# Shaping a minibinder for ThiS

The target is ThiS, a small bacterial sulfur carrier protein used in thiamine biosynthesis. The site spans exposed loops, a short helix and neighboring strands.

Target sequence: MERTMNIRINGENREIPHVETLAELLATLGIDTGSTGLAVARNADVIARSRLADTPVEDGDRIEIVHAVQGG

Starting 88-residue minibinder: SKKELKKIIKKIINPIYEFNKDAGGPPVKLSELMPYIKKLAKLVSLKELRKLTKEAIDEFIEENPDASAEDIAGAGSLINYLVARLQQ

Initially, binder V28 and L30 form backbone hydrogen bonds with target V46 and A44. The binder's first helix rests against target A48, while its fourth reaches target G37, R49, E64 and V66. All structures and binding effects here are computed, not measured, and may be mistaken.

Every replacement is made in the binder, on the current lead: the best design so far.

## The loop after helix 1 and the face of helix 4

Should A23→P be avoided, at a loop position with no lasting target contact? No, it boosts predicted binding, and this variant becomes the current lead. Proline rests against target R51, and its ring may also steady the loop.

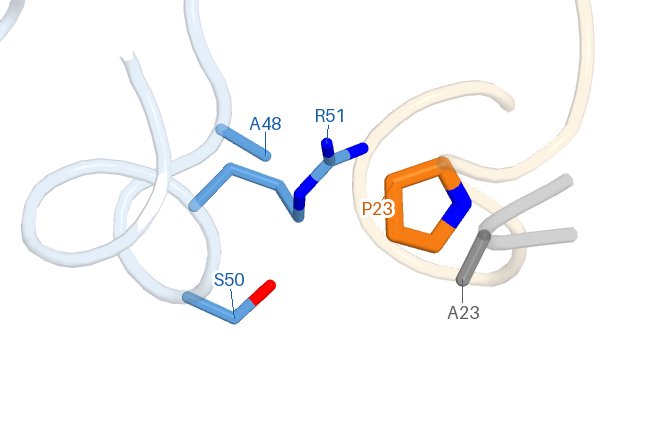
A23→P, with the old side chain gray, the new one orange, and target A48, S50 and R51 blue. Only one of the repeated predictions is pictured each time, with dashes for its possible hydrogen bonds; the discussion ignores those that don't recur across predictions.

Binder S77 hydrogen-bonds to the backbone of target G37 and leans on target V66. Is binding tighter, looser or the same with S77→G? Looser, by prediction, so serine stays. Glycine only grazes target V66 and A68, probably suffering from the missing hydroxyl and its own poor fit for a helix.

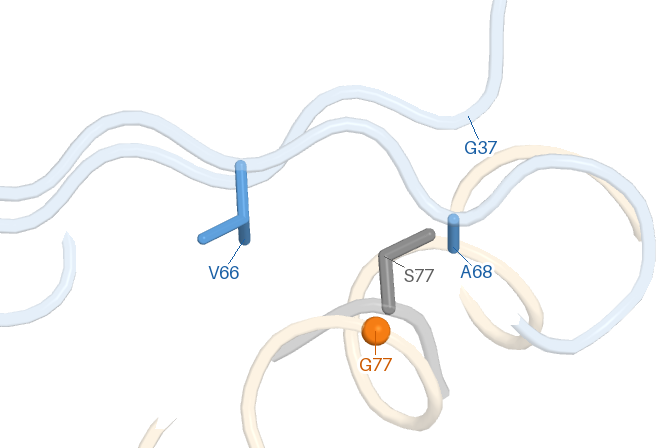
S77→G beside target G37, V66 and A68.

Binder V28 packs against target V46 and bonds to its backbone, while binder A73 brushes target T36 and G37. Do V28→W and A73→K reduce affinity? Yes, predicted affinity falls sharply, and neither is kept. No reliable bound arrangement emerges. Either larger side chain could crowd the interface.

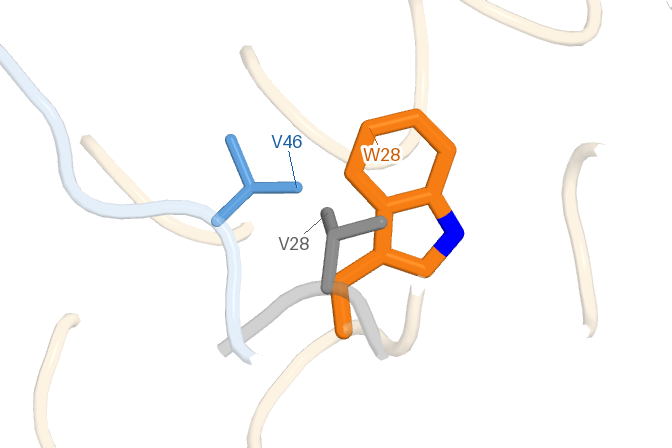
V28→W beside target V46.

Binder K29 forms a salt bridge with target D45, and binder L30 contacts target A41 and A44. Is the variant with K29→L and L30→A a worse binder than the current lead? Yes, it is predicted to bind far worse and is dropped. Its placement is uncertain, perhaps because a charge pair and nonpolar packing are removed together.

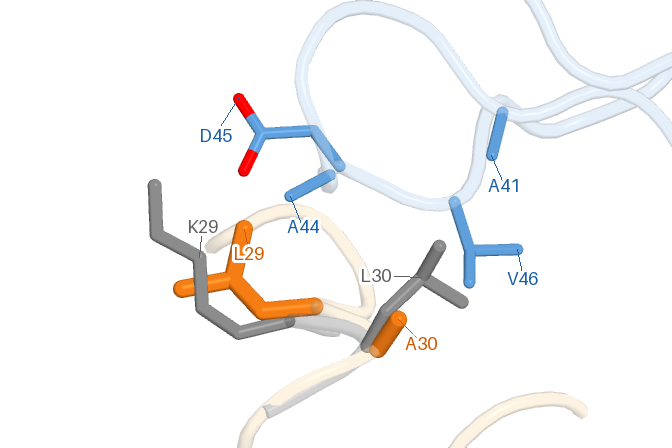
K29→L and L30→A, laid onto the earlier design's pose, with target A41, A44, D45 and V46.

Binder L33 lightly touches target V46, and binder L78 skims target A39, V46 and V66. Gain, loss or no change from L33→S with L78→K? A large predicted loss, so both leucines remain. The variant has no dependable docking position. Polar groups may suit this greasy patch poorly, or may disturb the binder's own packing.

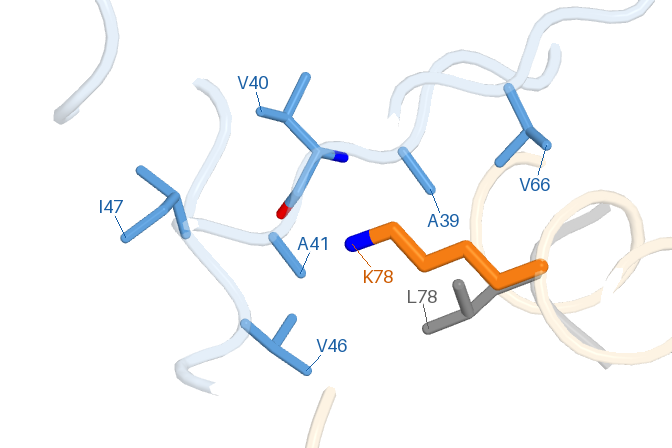
L78→K, laid onto the earlier design's pose, with target residues including A39, V46 and V66.

## The salt bridges and the backbone pairing

Should D71→Q be avoided, given the aspartate's salt bridge with target R49? Yes, modelled binding drops, and aspartate stays. Glutamine finds no lasting partner, which suggests that the negative charge matters. New contacts from binder F19 and P23 to target I47 and A48 do not compensate.

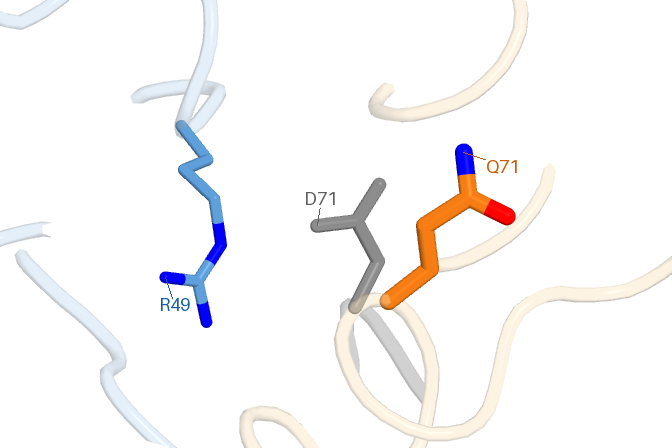
D71→Q beside target R49.

Binder L30 sits against target A41 and A44, and binder R85 pairs with target E64. What is the verdict on L30→N with R85→K: tighter, looser or the same? Much looser in the prediction, so the pair is discarded. No trustworthy complex results. Asparagine sacrifices nonpolar surface and lysine has less reach than arginine, so either could be responsible.

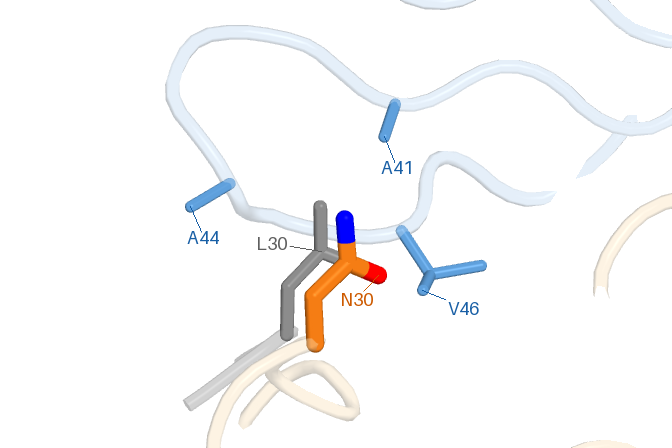
L30→N beside target A41, A44 and V46.

Does V28→L, at the position that packs and pairs backbones with target V46, reduce affinity? No, it raises predicted affinity and joins the current lead. Leucine preserves both interactions. Binder F19 now reaches target V46 and binder P23 reaches target A48, while binder P27 leaves target D45. The longer side chain may let the loop settle more snugly.

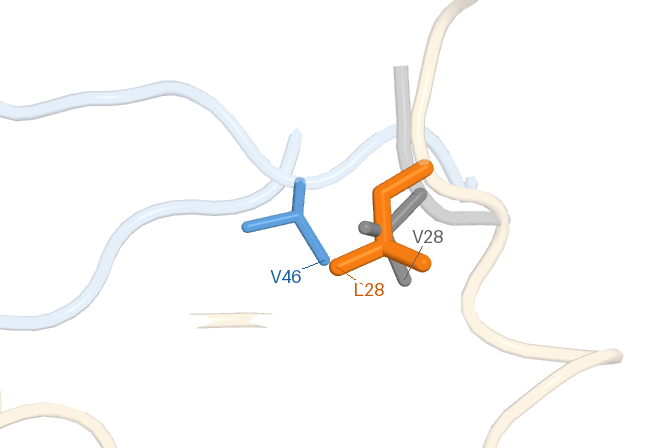
V28→L beside target V46.

Binder E70 hydrogen-bonds through its backbone to target R49. Does E70→M make a worse binder than the current lead? No, it is expected to bind about the same, and glutamate stays for now. Methionine retains the bond and adds packing against target G34 and R49, so negative charge seems dispensable here.

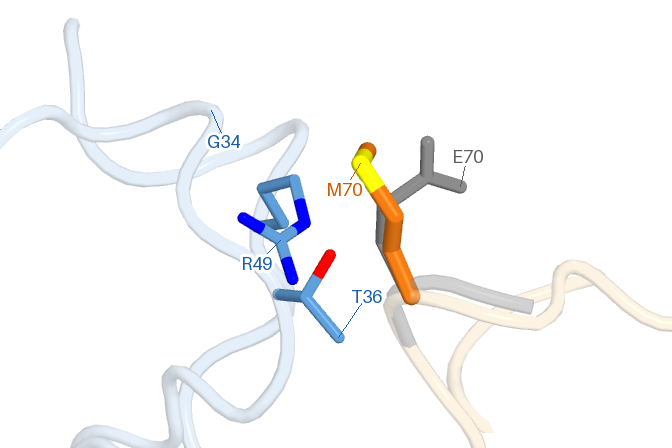
E70→M beside target G34, T36 and R49.

Binder A73 grazes target T36 and G37, and binder R85 makes a salt bridge with target E64. Gain, loss or no change from A73→G with R85→Y? A heavy computed loss, and neither is adopted. The binder cannot be placed with confidence. Tyrosine lacks the positive charge and glycine may loosen helix 4, but their effects cannot be separated.

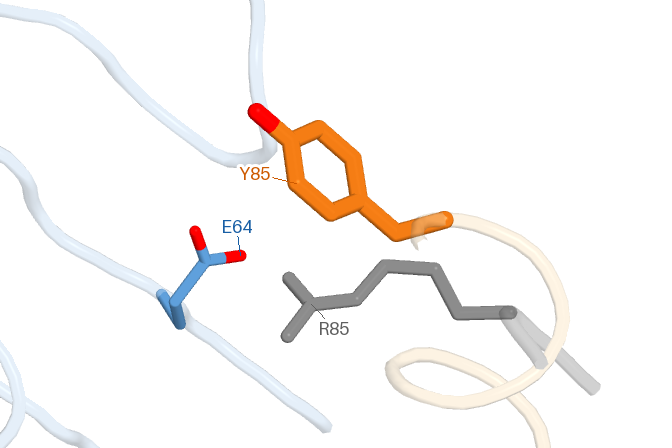
R85→Y beside target E64.

## Around target V46 and the T36–G37 loop

Binder L28 lies against target V46, and the backbone of binder E70 bonds to target R49. Should L28→F with E70→L be avoided? Yes, predicted binding drops steeply, so the current lead stands. Phenylalanine keeps the packing and backbone bond with target V46, and the new leucine meets target T36 and R49. These contacts do not explain the loss. Since position 70 tolerates methionine, the aromatic bulk at 28 is a plausible but unproven cause.

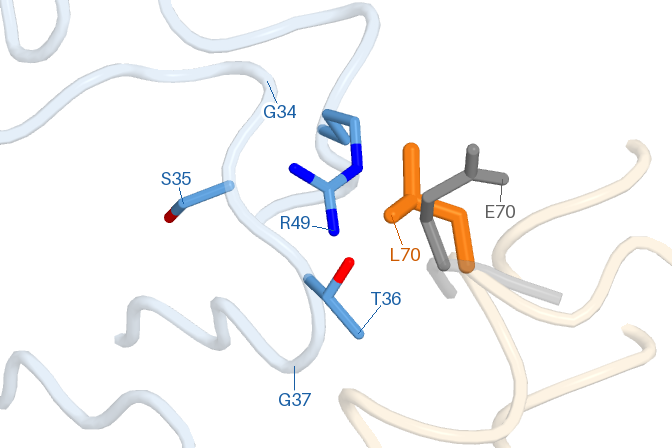
E70→L beside target G34 through G37 and R49.

Binder F19 covers target V46 and A48, while binder I57, in helix 3, has no regular target contact. Is binding tighter, looser or the same with F19→M and I57→V? Tighter, as modelled, and both carry forward. Methionine keeps the same partners, and valine stays off the interface. Binder P27 and L30 pick up target D45 and V46, respectively, while binder P23 loses target A48. A more flexible side chain or altered internal packing could account for the gain.

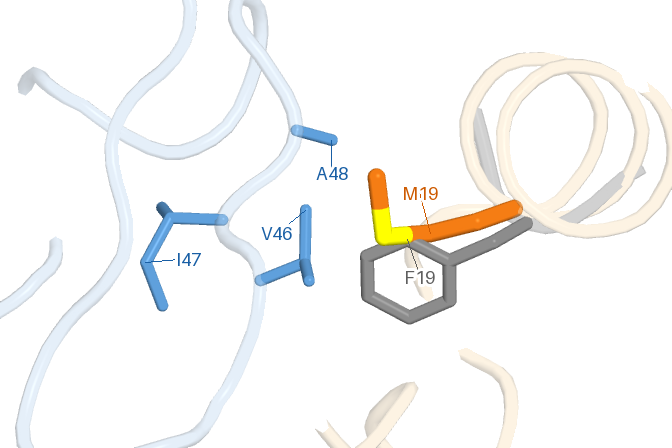
F19→M beside target V46, I47 and A48.

Binder L33 just reaches target V46, as binder A73 does target T36 and G37. Do L33→I and A73→G reduce affinity? Yes, computed affinity falls, and both are left behind. Neither new residue holds a target contact, and binder L30 and Y81 lose target A41 and N10. Both replacements favor helices less, which may shift their neighbors.

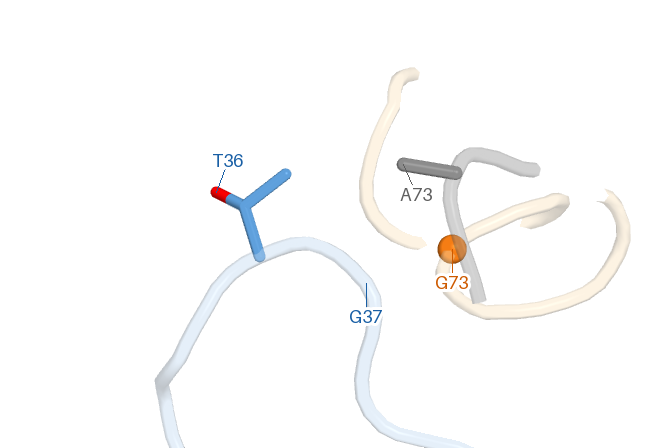
A73→G beside target T36 and G37.

Binder L30 nestles among target A41, A44 and V46, and binder D71 pairs with target R49. Is the variant with L30→Y and D71→W worse than the current lead? Yes, its predicted binding is far worse, and it is set aside. No convincing bound position appears. Tyrosine may be too large for the patch, and tryptophan cannot form the salt bridge.

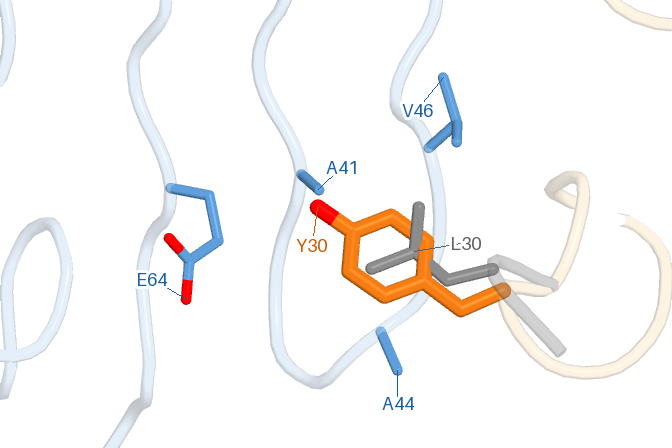
L30→Y beside target A41, A44, V46 and E64.

Binder E70 touches target T36 and bonds through its backbone to target R49, while binder A73 skims target T36 and G37. Gain, loss or no change from E70→K with A73→N? A predicted gain, and both enter the current lead. Lysine keeps the earlier contacts, packs against target R49 despite their like charges, and adds a backbone hydrogen bond with target G37. Asparagine still only brushes the loop. The added bond may help, though neither replacement is tested alone.

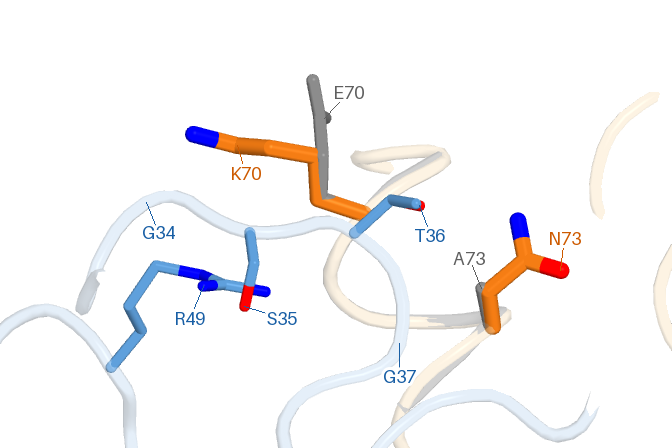
E70→K and A73→N beside target G34 through G37 and R49.

Binder N73 grazes target T36 and G37, and binder S77 bonds to target G37 and touches target V66. Should N73→G with S77→G be avoided? Yes, expected binding falls greatly, and neither is retained. The glycines make only faint contacts. Binder G74 gains a backbone bond to target T36, but the bonds from positions 70 and 77 to target G37 vanish, as does binder D71's salt bridge. The extra glycines probably destabilize helix 4.

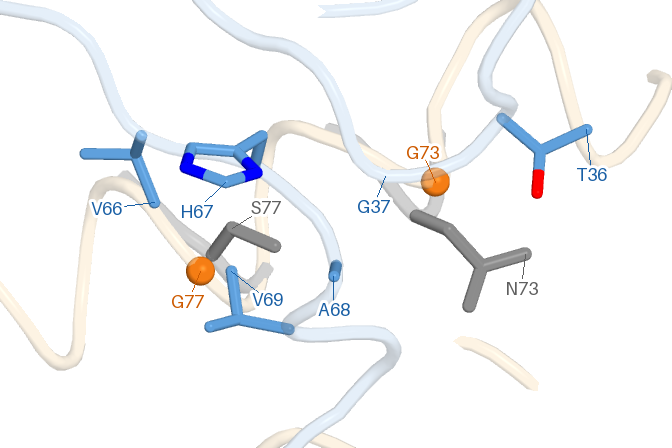
N73→G and S77→G beside target residues including T36, G37 and V66.

## The whole interface

Which design is best overall? It is the one carrying F19→M, A23→P, V28→L, I57→V, E70→K and A73→N. It is predicted to bind far better than the start, with a confidently modelled interface.

Final sequence: SKKELKKIIKKIINPIYEMNKDPGGPPLKLSELMPYIKKLAKLVSLKELRKLTKEAVDEFIEENPDASAKDINGAGSLINYLVARLQQ

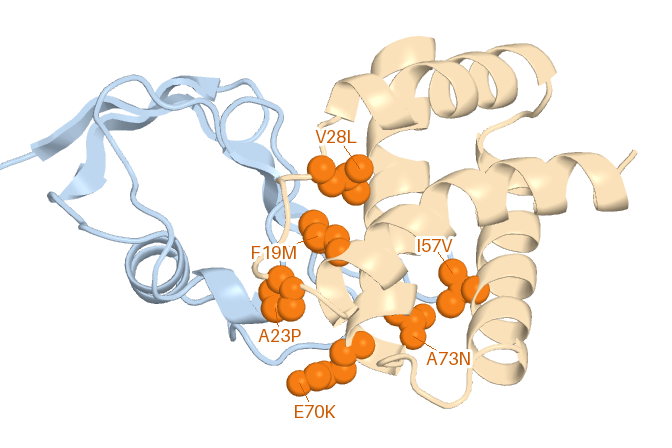
The final complex, with the target pale blue, the binder pale orange and side chains that differ from the start as orange spheres.

What does ThiS want from a binder? The predictions favor backbone pairing with target V46 and A44 through binder positions 28 and 30, with leucine at both. Around them, the preferred design sets proline 23 against target R51, methionine 19 over target V46 and A48, and lysine 29 opposite target D45.

Along helix 4, they favor aspartate 71 for target R49 and serine 77 for the backbone of target G37, each supported by a single replacement. Binder L78 and Y81 cover target V46 and V66, and binder R85 pairs with target E64, though their separate contributions are untested. Position 70 bonds through its backbone and accepts long, flexible side chains of differing charge.

The predictions discourage new glycines in helix 4 and removal of the charge at 71. On the less certain evidence of paired replacements, they also disfavor aromatics at 28 or 30, small or polar residues at 30, a charge at 78, and giving up arginine at 85.